Scientist: An isoleucine on one helix of the target sits ringed by side chains from our nanobody. The target is a recombinase from Xaviernesmea rhizosphaerae, possibly just one domain of it: MNRPVLFSPEAITDLSDFLDYLVPLAGEAIARRTVDRLINHCRESSLFPERGQAYDDIRPGLRIVGYRRRASIAFVVMTDRIMILRIFIGGRQIRLDGL

The starting nanobody, numbered sequentially rather than by an antibody scheme, is: QVQLQESGGGLVQPGGSLRLSCAASGDILRIKFMGWYRQSPGKQRELVATILSQGYTFHVYSVKGRFTISRENAKNAWYLQMNSLKPEDTGVYYCHAALSSGTSSWGQGTQVTVSS

Predicted complex (target, then binder):
């Protein structure tokens, strides 16, 4: 079952902040490519919604999956869709409150 | 406060085009980035496209190659050019501003209907 993948406004803000962080460090071309790959990973990870750690006790359907030790993606698996809630960059502490 | 006003919606046949506009007013210097969302009947509001402060554009897969987000800084205006429209694109389209405070501002929405 292929569910559409939606991005919350908060997840887009996380991506914007990541891009703003990367540009001065790696240049615009590398930063854009890195963000592109992360977005594609979000889309591909939804094909296997059983991956990642389940946090149903916090929110039904909530899962968190890692990406290349560089990011953690919090998403909710729903009957007809997958919602990307947040993208936590790097070694930053994952915040489960408010998910 | 940031206020957003959408325009350009309407009824169009499959294969047609529309150009949505979003005018921002008020405390516009607090806008970090802008995007377009849509809501189909019975579904949750979903991202369509966003343009970030660095000029990076992101379009969801279902509209990639058909829709283009752009901005005109001189007019504090953002656009969504919608080509090759399909019945599945029918919905209410909302302009969205992400603010420096971490909060959002939303327009009232403009209806797009794609039907023969």
């Amino acid at each position: 079952m292929n569910r559409p993948v939606l991005f919350s406004p908060e997840a887009i803000t996380d991506l914007s902040d990541f891009l703003d962080y990367l540009v001065p460090l790696a240049g615009e071309a590398i930063a854009r490519r890195t963000v592109d790959r992360l977005i594609n990973h979000c889309r591909e990870s939804s094909l296997f919604p059983e991956r990642g750690q389940a946090y149903d006790d916090i929110r039904p359907g909530l899962r968190i999956v890692g990406y290349r030790r560089r990011a953690s993606i919090a998403f909710v698996v729903m009957t007809d869709r997958i919602m990307i809630l947040r993208i936590f960059i790097g070694g930053r502490q994952i915040r489960l409150d408010g998910l | 406060q940031v206020q957003l006003q959408e325009s350009g919606g309407g009824l169009v046949q499959p294969g047609g085009s529309l150009r949505l506009s979003c005018a921002a007013s008020g405390d516009i210097l607090r806008i970090k980035f802008m995007g377009w969302y849509r809501q189909s009947p019975g579904k949750q509001r979903e991202l369509v496209a966003t343009i970030l402060s660095q000029g990076y554009t992101f379009h969801v897969y279902s509209v990639k190659g058909r829709f283009t987000i752009s901005r005109e800084n001189a007019k504090n205006a953002w656009y969504l050019q919608m080509n090759s429209l399909k019945p599945e694109d029918t919905g209410v389209y909302y302009c969205h501003a992400a603010l420096s405070s971490g909060t959002s501002s939303w327009g009232q929405g403009t209806q797009v209907t794609v039907s023969s």

Colleague: That isoleucine is I12, and its helix continues through S16, D17, L19 and D20. Every structure and outcome here is computed, with each mutation judged by how a model rates the predicted interface.

Scientist: What does S53V/S101M do to the binder?

Colleague: It is predicted to weaken binding. S53 in CDR2 hydrogen-bonds to the target's D20, which valine, lacking a hydroxyl, only grazes. Position 101 in CDR3 makes no lasting contact either way.

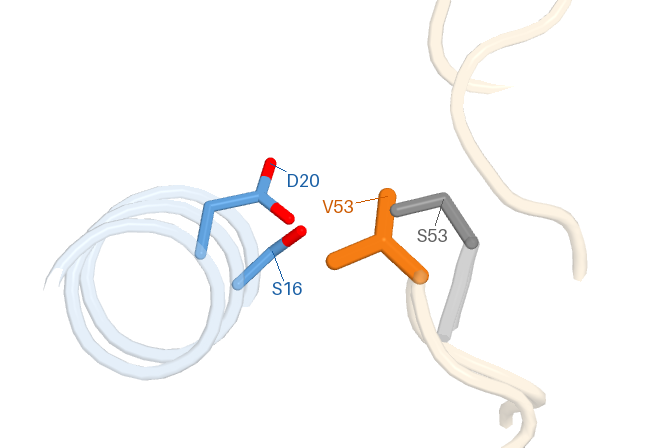
S53V near target S16 and D20, with the old side chain gray, the new one orange and target residues blue. Throughout, dashed lines are the polar contacts of just the one model drawn; some don't hold up in repeat predictions, and the text doesn't count them.

Scientist: And S101M alone?

Colleague: Predicted to be harmless, with still no stable contact. That points to S53V, and probably its lost hydrogen bond, as the previous round's problem. The starting design remains the incumbent.

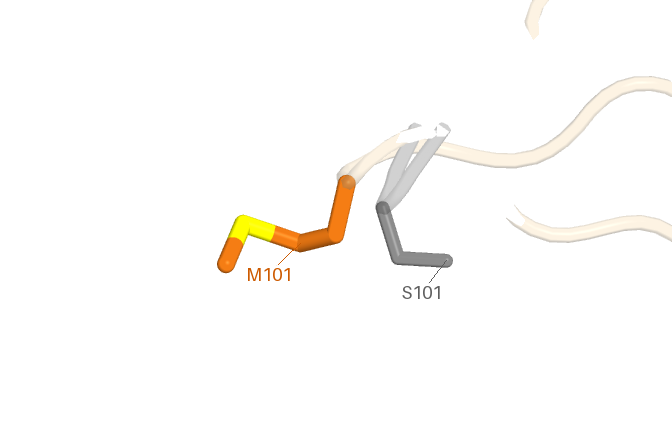
S101M, with no target residue near enough to draw.

Scientist: How about L52I/S104G?

Colleague: Predicted binding is about unchanged, so neither is kept. In CDR2, isoleucine retains leucine's contact with target S16 but loses L19, while neighboring S53 gains hydrogen bonds to S16. Glycine in CDR3 gives up only a glancing touch on target P9.

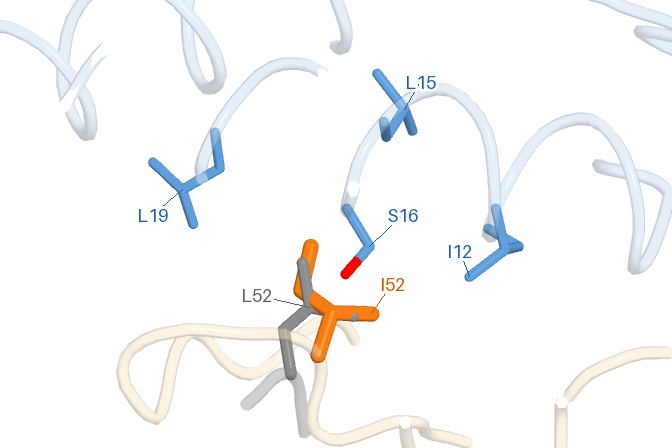
L52I with target I12, L15, S16 and L19.

Scientist: What about G55R in CDR2?

Colleague: That is expected to be a weaker binder. Glycine skims the target's R32, whereas arginine finds no steady partner, perhaps repelled by the like charge. Binder K32 gains a salt bridge to D20, but T50 loses target I12, and Q54 loses L19 and D20.

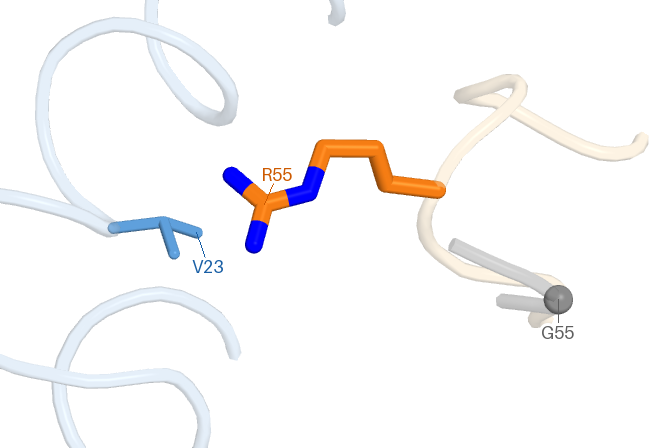
G55R near target V23, with the old binder laid onto the new pose.

Scientist: And Q54R, next door?

Colleague: The mutation is predicted to be harmless, and the incumbent stays. Arginine keeps the contact with target V23 and the backbone hydrogen bond to R32. It trades L19 packing and the D20 hydrogen bond for a salt bridge with E28, apparently an even exchange.

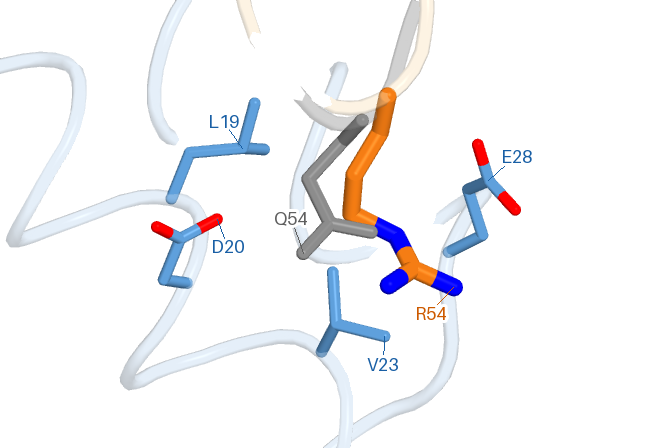
Q54R with target L19, D20, V23 and E28.

Scientist: What happens with K32Q/L52T?

Colleague: Expect a much weaker binder. The model cannot place it reliably. Glutamine removes the CDR1 charge that pairs with target D17, and threonine offers less hydrophobic surface to S16 and L19. Either could be responsible.

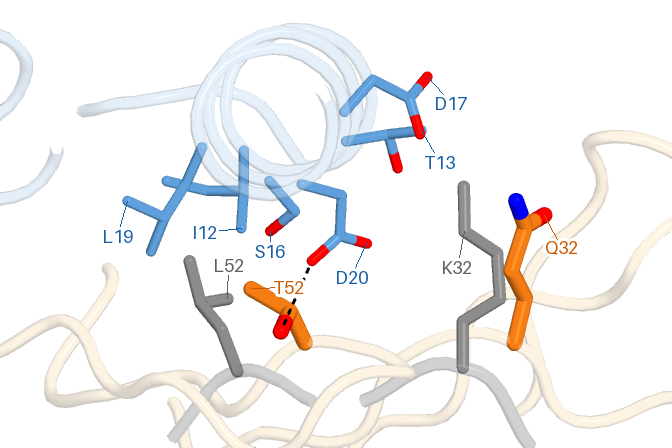
L52T and K32Q with target I12, T13, S16, D17, L19 and D20.

Scientist: And A98L/S104L in CDR3?

Colleague: They are predicted to be very harmful, leaving the binding mode uncertain. The small originals just brush target T13 and P9, so there may be too little room for one or both leucines.

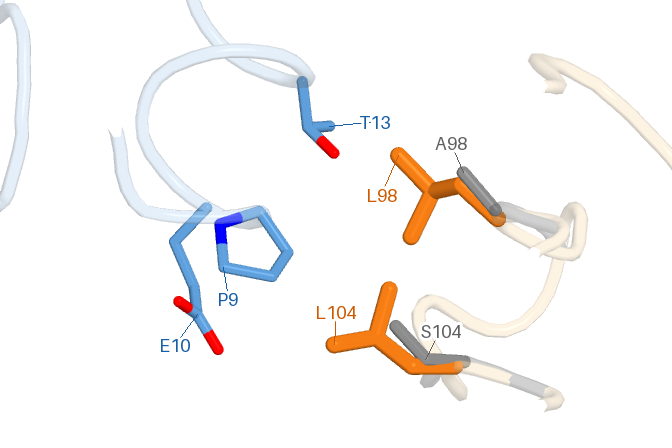
A98L and S104L laid onto the earlier pose, with target P9, E10 and T13.

Scientist: What does L52R do?

Colleague: It is predicted to weaken binding sharply, and no trustworthy pose emerges. Leucine lies against target S16 and L19, where a long, charged side chain is probably hard to bury.

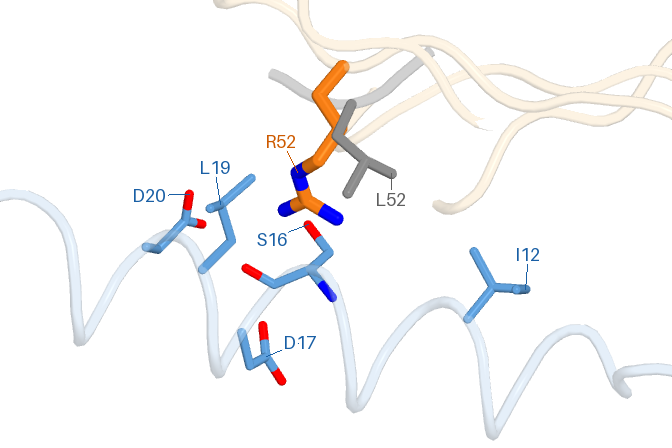
L52R laid onto the earlier pose, with target I12, S16, D17, L19 and D20.

Scientist: How does F33N/Q54R fare?

Colleague: It is expected to be a stronger binder and becomes the incumbent. In CDR1, phenylalanine's packing on target I12, T13 and S16 gives way to an asparagine hydrogen bond with T13. R54 forms a salt bridge with D20, and S53 gains hydrogen bonds to S16, though Y56 loses V35 and I39. Since Q54R alone was neutral, F33N likely matters, by itself or with the arginine.

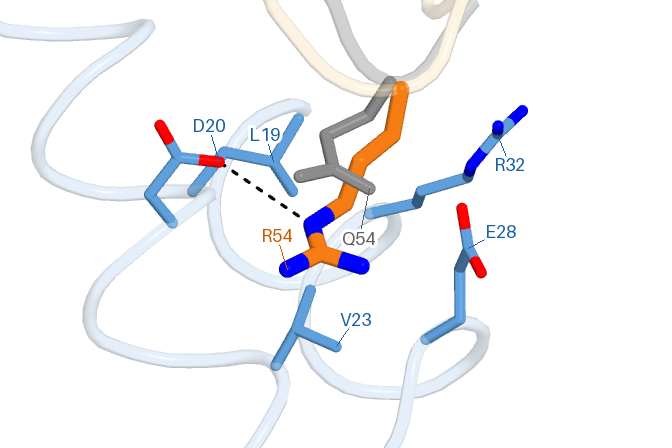
Q54R with target L19, D20, V23, E28 and R32.

Scientist: On that background, what about T50K/A98Q?

Colleague: The pair is predicted to be severely harmful, with no dependable pose. T50 in CDR2 rests on target I12, an awkward neighbor for a charge, and glutamine adds bulk near T13. Their effects can't be separated.

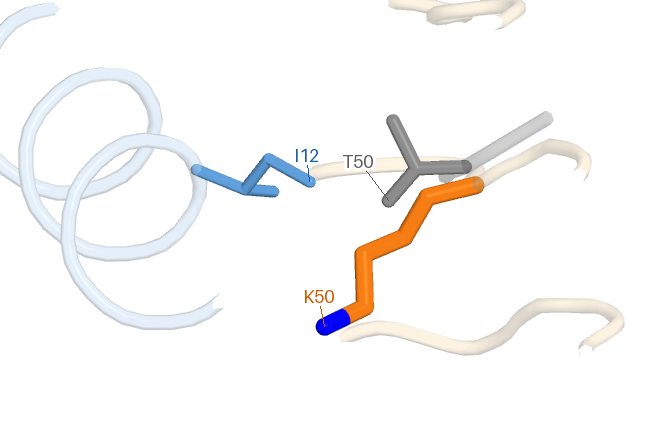
T50K with target I12.

Scientist: And T50I?

Colleague: This is expected to be a far weaker binder. Isoleucine still touches I12, but N33 loses its hydrogen bond to T13, and framework residues Y37 and E46 lose target P9 and L6. The extra bulk may shift how the nanobody sits.

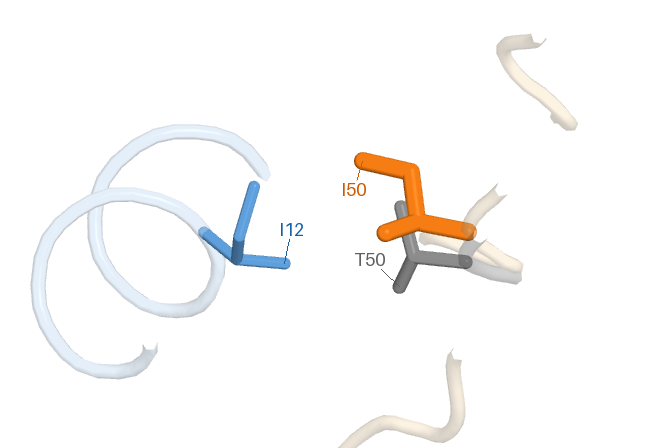
T50I with target I12.

Scientist: What comes of S53R/Y56K?

Colleague: Predicted binding weakens greatly, and the placement becomes unreliable. These CDR2 mutations remove the serine that hydrogen-bonds to target S16 and D20, and the tyrosine that lies on L19 and R32 and hydrogen-bonds to D36. Long, flexible cations plausibly mimic neither.

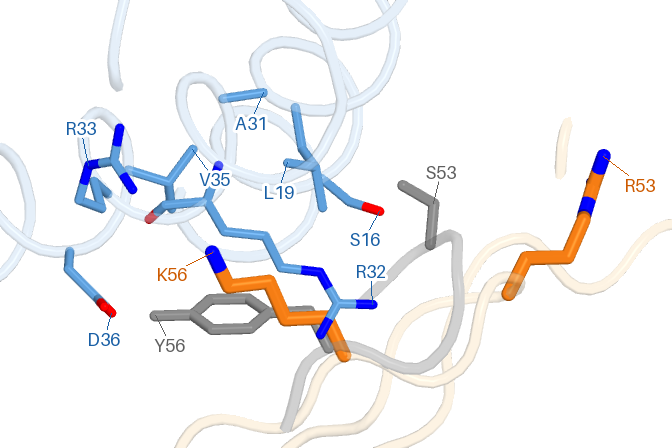
Y56K and S53R laid onto the earlier pose, with target S16, L19, R32, D36 and their neighbors.

Scientist: And L52E/Y56R?

Colleague: They are predicted to be harmful. The binder adopts a different pose, with E52 hydrogen-bonding to target T13 instead of resting on S16. R56 abandons tyrosine's site for S16 and salt bridges with D17 and D20. These new polar contacts apparently don't repay the lost fit.

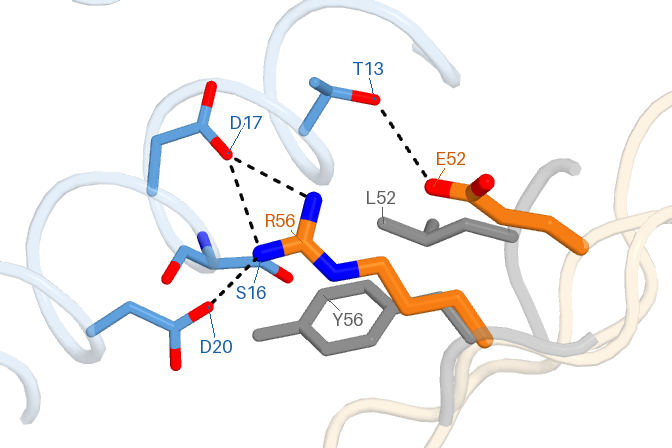
Y56R and L52E with target T13, S16, D17 and D20, the old binder laid onto the new pose.

Scientist: What about F58I/A98Y?

Colleague: They are predicted to weaken binding substantially. F58 in CDR2 spans target F7, I39 and R43, while isoleucine reaches only I39. Y98 gains packing on T13, but S53 loses a hydrogen bond to S16. Losing the broad ring is a plausible cause, though crowding at 98 could contribute.

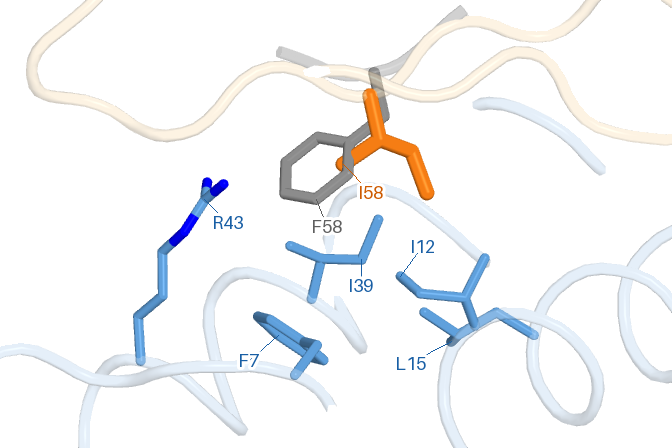
F58I with target F7, I12, L15, I39 and R43.

Scientist: How does S53R/R54N do?

Colleague: A much weaker binder is expected, with no convincing pose. The serine hydrogen bond and arginine salt bridge that hold target D20 are both at stake.

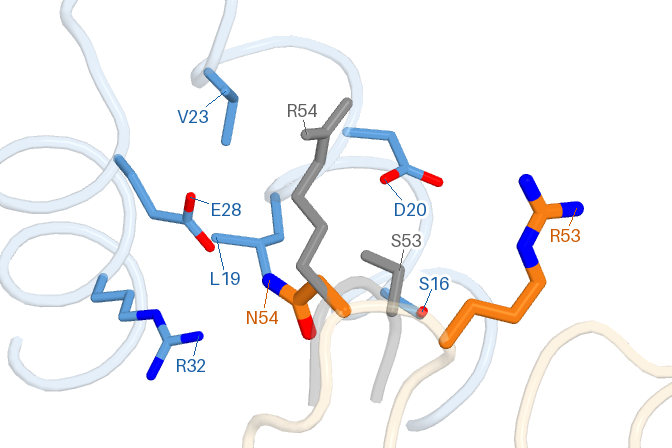
R54N and S53R laid onto the earlier pose, with target S16, L19, D20, V23, E28 and R32.

Scientist: And R54N alone?

Colleague: It too is predicted to be very harmful and leaves the pose unresolved, so it could explain the previous round by itself. Glutamine serves here in the starting design, which suggests length matters more than charge. Asparagine may be too short to reach both V23 and an acidic partner.

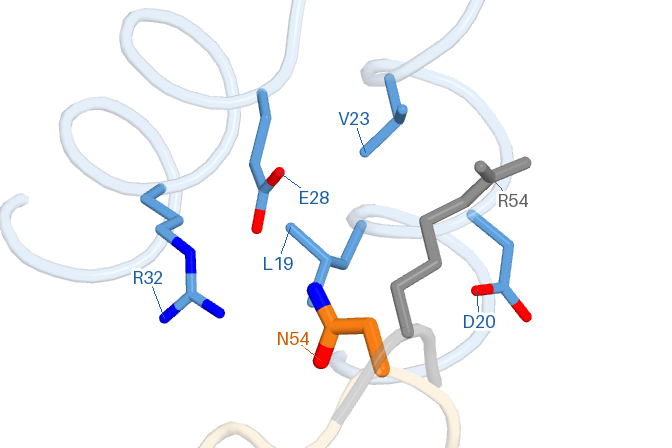
R54N with target L19, D20, V23, E28 and R32.

Scientist: What about L52I on the current incumbent?

Colleague: It is predicted to be helpful and is carried forward. Isoleucine adds target L15 to the S16 contact, and Y56 regains V35 and I39, although S53 loses a hydrogen bond to S16. The branched side chain may seat the loop better. Its earlier neutral result came with S104G and without F33N/Q54R, so context seems to matter.

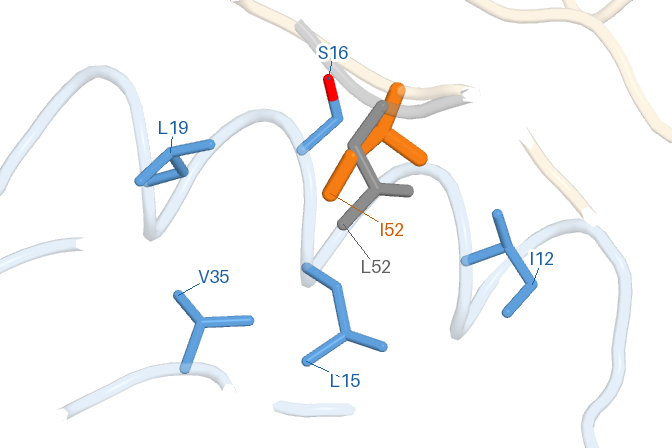
L52I with target I12, L15, S16, L19 and V35.

Scientist: And I31F/G55D?

Colleague: The pair is predicted to strengthen binding and joins the incumbent. Position 31 in CDR1 has no steady contact before or after, and D55, like glycine, only skims target R32. Elsewhere, K32 gains a backbone hydrogen bond to S16, N33 packs against I12, and I52 reaches L19. The effect may come through loop shape or a favorable charge near R32, but neither mutation can be credited alone.

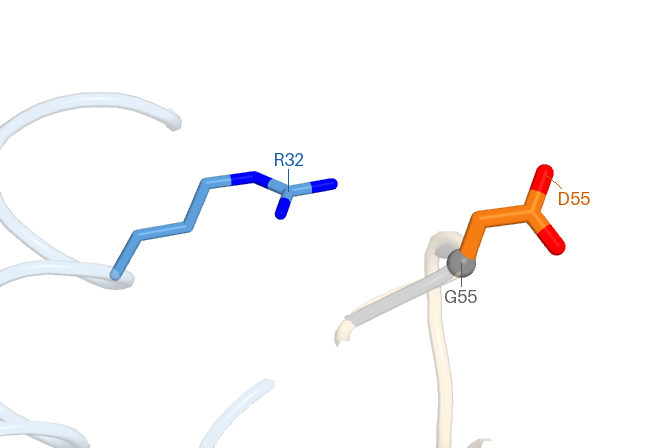
G55D with target R32.

Scientist: What does T50N do?

Colleague: It is predicted to weaken binding, so it is dropped. Asparagine still contacts I12, but R54 loses the packing and salt bridge it has with target E28 in the incumbent. The contacts don't explain that distant effect.

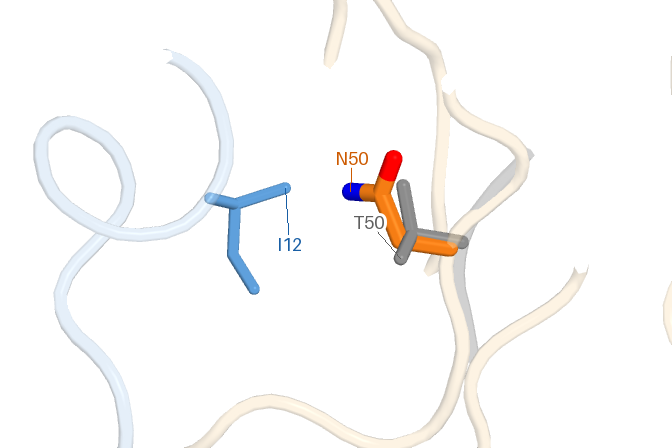
T50N with target I12.

Scientist: Which design comes out best overall?

Colleague: The one carrying I31F/F33N/L52I/Q54R/G55D, which has a confidently modelled interface and is expected to be a far stronger binder than the start: QVQLQESGGGLVQPGGSLRLSCAASGDILRFKNMGWYRQSPGKQRELVATIISRDYTFHVYSVKGRFTISRENAKNAWYLQMNSLKPEDTGVYYCHAALSSGTSSWGQGTQVTVSS

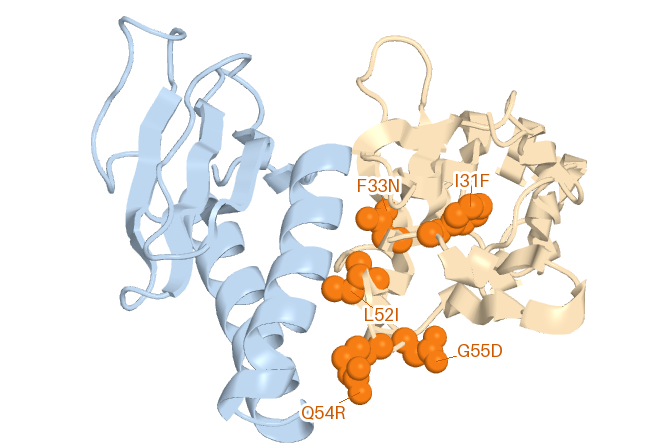
The final complex, with the target pale blue, the binder pale orange and side chains that differ from the start as orange spheres.

Scientist: So what does this target want from a binder?

Colleague: The predictions favor an interface carried mainly by CDR2. That means threonine at 50 against target I12, isoleucine at 52 against L15, S16 and L19, and serine at 53 to hydrogen-bond with D20. Position 54 suits a long polar side chain that reaches V23 and either D20 or E28. Aromatics at 56 and 58 cover the patch around V35, I39 and F7, though they are only ever replaced alongside other mutations.

In CDR1, the favored design pairs K32 with target D17 and N33 with T13, and it carries F31 together with CDR2's D55. Its framework residues Y37, L47 and W106 cover target P9 and I12.

The predictions argue against isoleucine or asparagine at 50, charge at 52, valine at 53, asparagine at 54 and arginine at 55. Enlarging A98 also looks risky, although that change is never isolated.